# Shaping a minibinder against a Nocardioides enzyme

The surface this binder covers is mostly a long loop, where leucines and prolines lie among charged side chains, with helices alongside. It belongs to a mycothiol-dependent enzyme of the maleylpyruvate isomerase family from Nocardioides. Every structure and outcome here comes from prediction, and no binding has been measured.

Target sequence: MTTMPDPRTFPAEPAPRDPLAEATARLIRTVDAMGEDDWRAPSLLPGWSRAHVVAHLTLNAEALTGVLDAAGRDEPAAMYVSPERRDADIDQLAAAGTTELRDRFLASTTTYADAVAGHPEEGWRGTFDRTPGLLPRPLADVPAMRLREVEIHHVDLGLGATPADWPRPFATALVETLTARAPGGRPLRLVATDADLTWDTEPDAPTTPAAATTVRGSIADLAWWLTGRPPLAGTEGPTTDDGDLPRIEEL

Starting binder, 63 residues: MSNLSVDEKFEALKEKFGEKGKEFIKSLLNKEVADLLRERIKKIKTEEEFEKYIDAIINDLKI

A model of the two together, with the target as the first chain:
């Protein structure tokens, strides 16, 4: 018997009191440690340098701040003028000097935190658009959206952060969220190896265990795989009992 | 498409995204979201316009 951690005895990790503040502080420590060569080196995202990742995180915070500010004035709230303009702005900011980019990134995190803290409770019932006129979204989703941006892209920088560093409640919520988005195809059963948790990608389908492919991993490994990213260097990722690990469309 | 009521357009939209976006469907329980979406689809007069709107939303969801 070598199963010293009984899944029933896994301590529940309490949610951080301010999950975004803690995640942002970890990210800032990583960004602050970047030397000039680090900024221009590739990130884990194909075609993006680390400067691109930080530029995107900066512009995302500024866009969400703008959404909260516009909603607070009872005005139409949209993150981006268009997808093309968003991509062009990322490229432009990534090409800026590293001092300028770092300073703008830091300011954007503070401005966003202030916007959330100052946003009136009644205002959270509103909506916003990512792209004007398309799909309206609940304003109440903004804090969770920003948290996912910070935690996932922190790993994408390729500077030592891993999904194992994520607070357990964040990683668990991410698995739940991304399992609900998984594309069709053969049903999958996801089994956590470090908690008594399972998820089904087709929960309403009449399936037997023999009809579904089982995917096993830690909550962190499952969450990372569900983002569509390849396993981090030196890791294997989740395992499957039936063929190759299915490919997930990258976030 | 001009033959469809706003409710029929809304249900067609939900059916299209049901398998691809449970978070999207959950967001429609929010009254503000649902009401605004109904206003936007009410303006759609042709099948071509409806398909273009769906395609744009699918792309917006993937990002």

Binder helices 3 and 4 meet the target loop from D129 to P138, while helix 2 also reaches the target's A180 and R181. Below, residues numbered up to 63 are the binder's, and higher numbers are the target's. Each round edits the running best, initially the starting binder, and is compared with it.

## Helices 3 and 4 on the target loop

Y53, in helix 4, rests on the target's L134 and hydrogen-bonds to its backbone. What does Y53H do? Predicted affinity is about the same, and the edit is not kept. Histidine loses the hydrogen bond but still covers L134, and binder F17 gains contact with L135, so that bond seems dispensable.

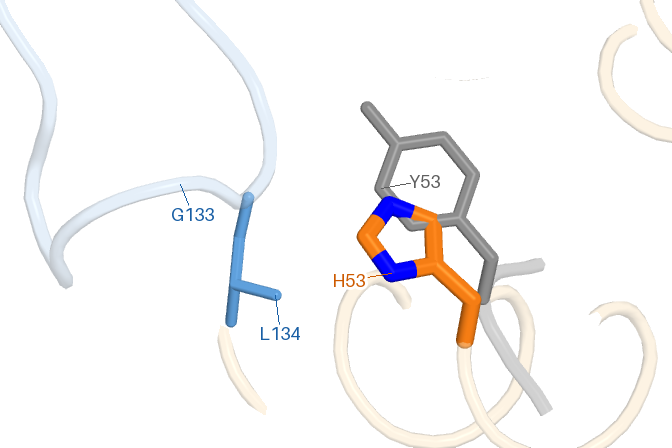
Y53H beside target G133 and L134, with the old side chain gray, the new one orange and target residues blue. The close-ups each come from a single predicted structure, whose polar contacts are dashed; the description keeps to bonds found in a majority of the models.

R40, in helix 3, forms a salt bridge with D129, lies against G133 and P136, and hydrogen-bonds to the L134 backbone. How does R40N fare? It is predicted to bind much more weakly. Asparagine makes no lasting target contact, probably being too short to reach and having no charge to offer D129.

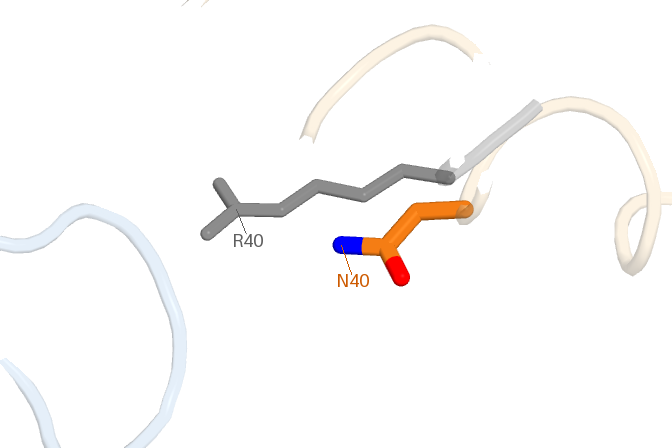
R40N, with the old binder overlaid on the new pose and no target residue near enough to draw.

K22 leans on A180 and L37 on P136, while D60 touches R130 and L134, hydrogen-bonds to T131 and pairs with R137. What follows from K22L/L37P/D60N? The trio is expected to reduce affinity greatly, and no reliable pose emerges. Proline may disrupt helix 3, and asparagine removes a negative charge beside two arginines, but these effects cannot be separated.

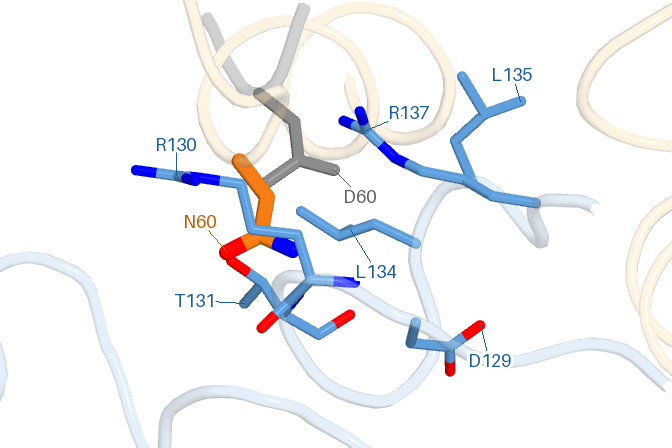
D60N, overlaid on the earlier pose, near target R130, T131, L134 and R137.

V33 covers P136 through P138, L37 touches P136, and I57 touches L135. Where does V33I/L37N/I57L lead? Predicted affinity is far lower. All three keep their partners and L57 adds L134, though Y53 loses its hydrogen bond. The contacts explain little, but polar asparagine may suit the proline ring poorly.

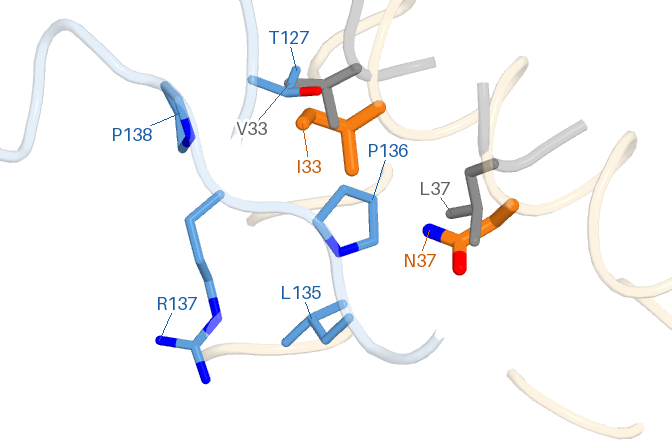
V33I and L37N beside target L135, P136, R137 and P138.

## The flank near A180

What if K22, resting on A180 from helix 2, takes the edit K22W? Predicted binding is essentially unchanged, and lysine stays. Tryptophan only grazes A180 and the pose shifts: E32, K62 and I63 find contacts while L61 leaves L135. Those gains and losses may cancel.

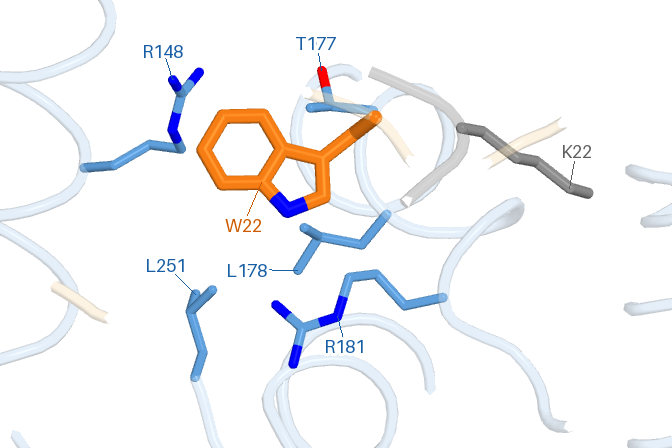
K22W, with the old binder overlaid on the new pose, near target R148, T177, L178 and R181.

K20, in helix 1, only brushes R181. Does K20Y matter? It is expected to enhance affinity and becomes the running best. Tyrosine lightly touches A180 and R181, D60 loses its salt bridge with R137, and E23 approaches the like-charged D141. These contacts do not explain the gain, although removing a positive charge near R181 may help.

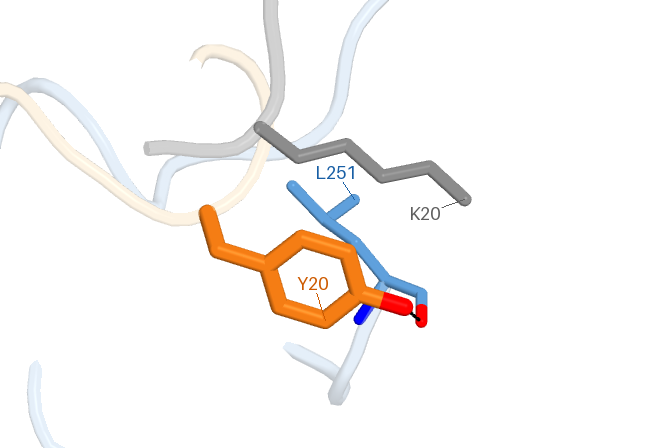
K20Y shown with target L251.

## Charged residues facing the loop

Can lysine take over arginine's hold on D129 and the loop backbone, through R40K? The swap is predicted to weaken binding sharply. Lysine hydrogen-bonds to the G133 backbone and touches L134 and P136, but the D129 salt bridge is gone. Positive charge alone seems insufficient; arginine's longer, forked end can probably engage acid and backbone together.

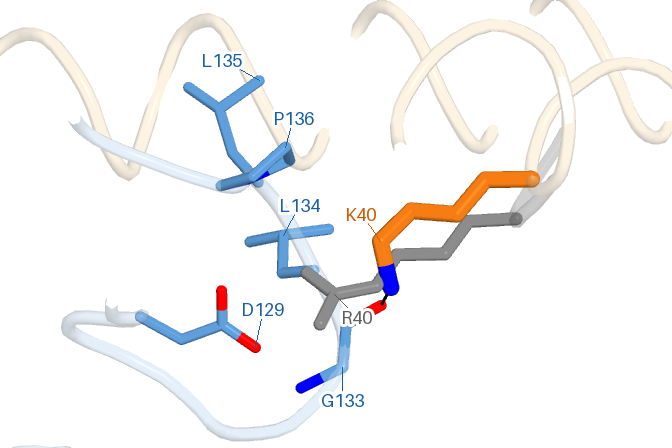
R40K beside target D129, G133, L134 and P136.

In helix 4, A56 touches L134, I57 touches L135, and D60 now pairs with R130 while contacting T131 and L134. What comes of A56V/I57P/D60E? The combination is computed to be unfavorable. Valine scarcely meets L134, proline has no stable contact, and glutamate keeps the T131 hydrogen bond without the salt bridge. Lost packing, a distorted helix or a misplaced charge could each contribute.

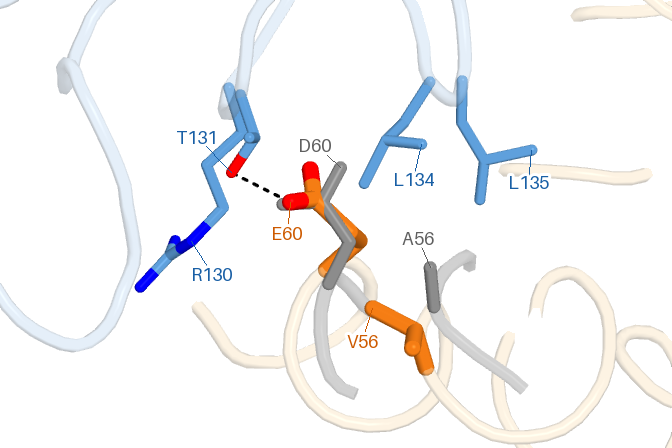
D60E and A56V near target R130, T131, L134 and L135.

And D60L, which replaces that partner of R130 and T131 with a hydrophobic side chain? Predicted affinity falls steeply. Leucine nestles against P83, T131, L134 and L135, but the salt bridge and T131 hydrogen bond disappear, as does R40's bond to the L134 backbone. Nonpolar contact apparently cannot replace these polar links.

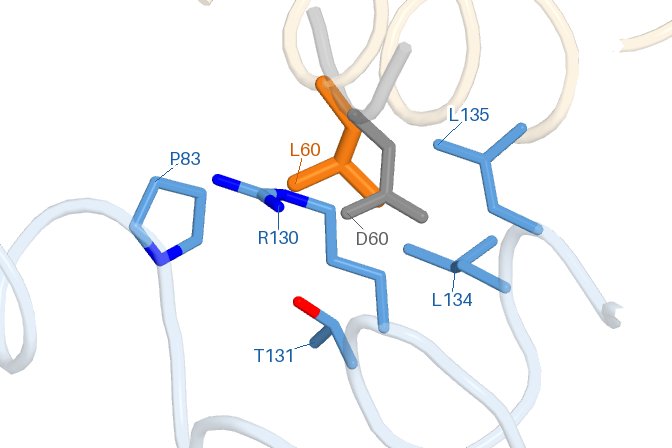
D60L among target P83, R130, T131, L134 and L135.

## The tail and its neighbors

E32, in helix 3, skims R125 through T127; in the binder's tail, L61 rests on L135 and I63 has no steady partner. How does E32L/L61E/I63M compare? It is predicted to bind more tightly, and all three edits carry forward. L32 settles on T127, E61 forms a salt bridge with R137, and M63 lies against R86 while its backbone hydrogen-bonds to R130. The tail seems better matched to this arginine-rich patch, though no single edit can claim the credit.

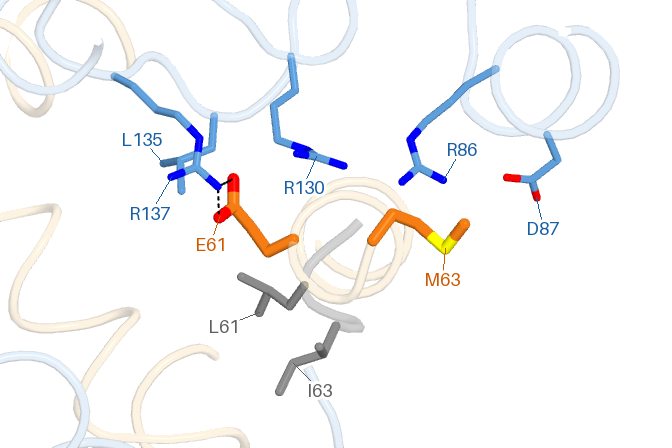
I63M and L61E, with the old binder overlaid on the new pose, near target R86, R130, L135 and R137.

With R40 paired to D129, I57 on L134 and L135, and E61 paired to R137, what does R40T/I57N/E61D bring? It is computed to be strongly unfavorable, and the binder cannot be placed with confidence. Losing arginine fits the earlier results at position 40, and asparagine may suit the two leucines poorly, but this round isolates none of the edits.

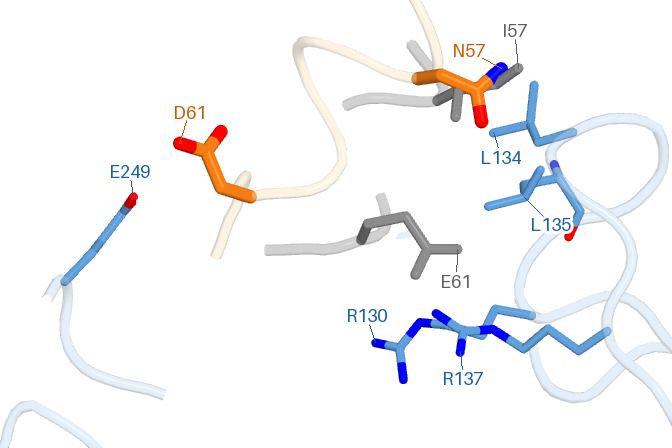
E61D and I57N, overlaid on the earlier pose, near target R130, L134, L135 and R137.

## Around helix 2

G21 sits in the turn before helix 2, with no persistent target contact. What is the effect of G21S? It is expected to reduce affinity substantially. Serine hydrogen-bonds to the A180 backbone, while N30 leaves P138 and D60's backbone bond moves from R130 to R137. The turn may need glycine's flexibility, though the contacts leave the cause uncertain.

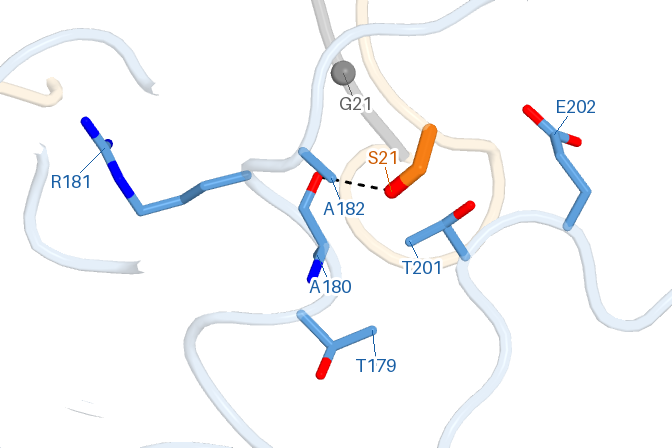
G21S, with the old binder overlaid on the new pose, near target A180, R181 and E202.

S27, within helix 2, just reaches L135. What about S27E? This variant is predicted to bind more weakly. Glutamate finds no steady partner, F17 loses L135, and K62 pairs with D87 but sits near the like-charged R86. A larger, charged side chain may unsettle the packing around L135.

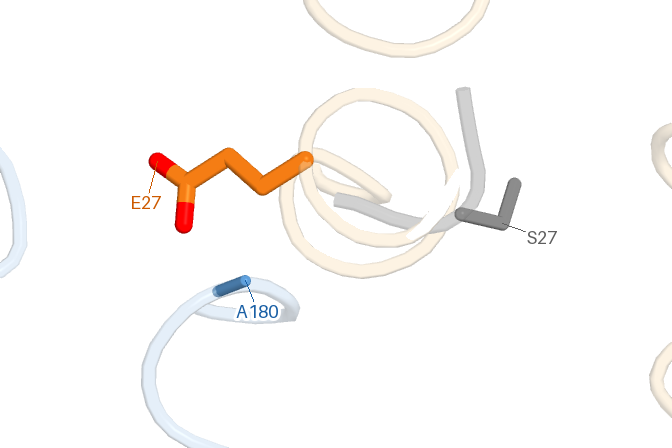
S27E, with the old binder overlaid on the new pose, shown with target A180.

## Along the loop from D129 to P138

N30, just before helix 3, touches P138; I57 covers L134 and L135; and K62 pairs with E249. What happens with N30K/I57K/K62G? Predicted affinity is much lower, with no trustworthy pose. Putting a charge against two leucines is a plausible cause, but the other edits may share responsibility.

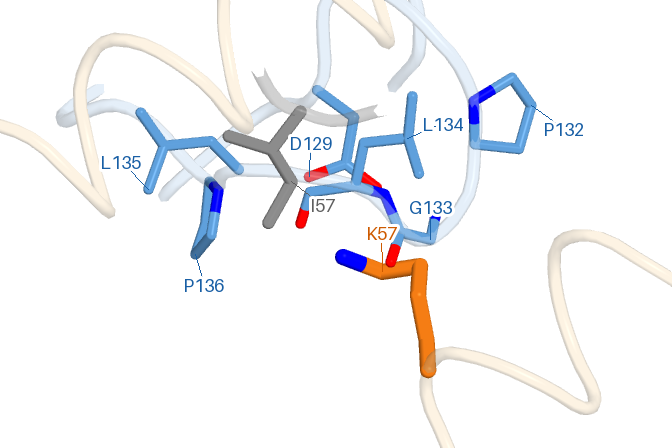
I57K, overlaid on the earlier pose, near target G133, L134, L135 and P136.

R40 still holds D129, G133 and the L134 backbone. What does R40T do by itself? It is predicted to weaken binding severely. Threonine merely brushes G133, and Y53 loses its hydrogen bond to that glycine's backbone. Like asparagine and lysine, it fails to pair with D129, which points to that salt bridge as a key anchor.

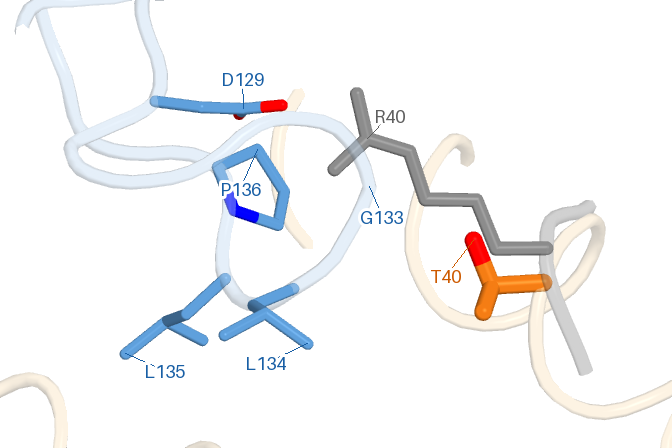
R40T beside target D129, G133, L134 and P136.

E61 forms a salt bridge with R137. How does shortening it by one carbon, E61D, play out alone? Predicted affinity is higher, making this the running best. Aspartate keeps the bridge, and neighboring D60 gains salt bridges with R130 and R137 plus a backbone hydrogen bond to R137. The shorter side chain probably draws the tail into a closer fit. E61D was thus an unlikely culprit in R40T/I57N/E61D.

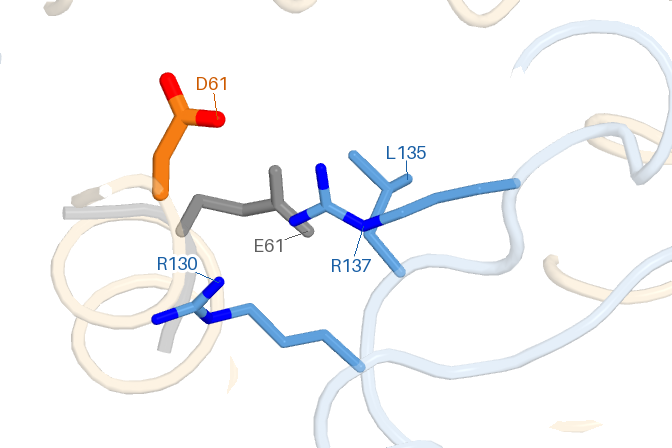
E61D near target R130, L135 and R137.

## What the target favors

The best design overall carries K20Y/E32L/L61D/I63M. It is predicted to bind far more tightly than the starting binder, with a confidently modelled interface.

Final binder: MSNLSVDEKFEALKEKFGEYGKEFIKSLLNKLVADLLRERIKKIKTEEEFEKYIDAIINDDKM

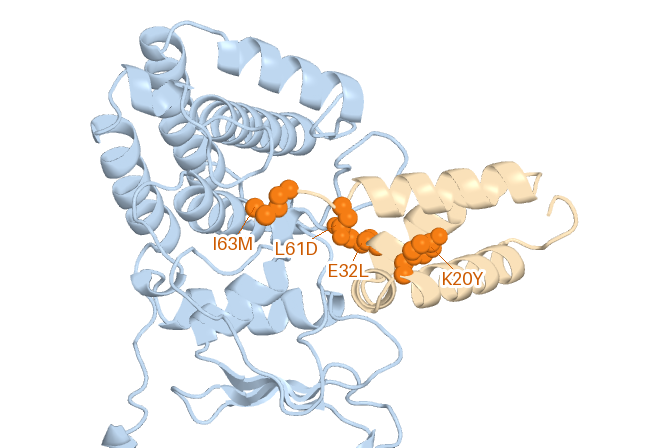
The final complex, target pale blue and binder pale orange, with side chains that differ from the start as orange spheres.

The predictions favor arginine at binder position 40, reaching the target's D129 and loop backbone, and aspartates at 60 and 61, facing R130, T131 and R137. Between these anchors, they favor nonpolar cover: V33, L36 and L37 around the target's P136, and F17, Y53, A56 and I57 over L134 and L135. Histidine is tolerated at 53.

At the edges, tyrosine is preferred to lysine at 20, and glycine to serine at 21. L32 and M63 belong to the best design, with M63 lying on the target's E149, I152, H153 and L251, but neither was tested alone.

The predictions argue against replacing R40, even with lysine, against leucine at 60 and against glutamate at 27. Prolines in the contacting helices and polar residues at 37 or 57 also look risky, though that evidence comes only from combined edits.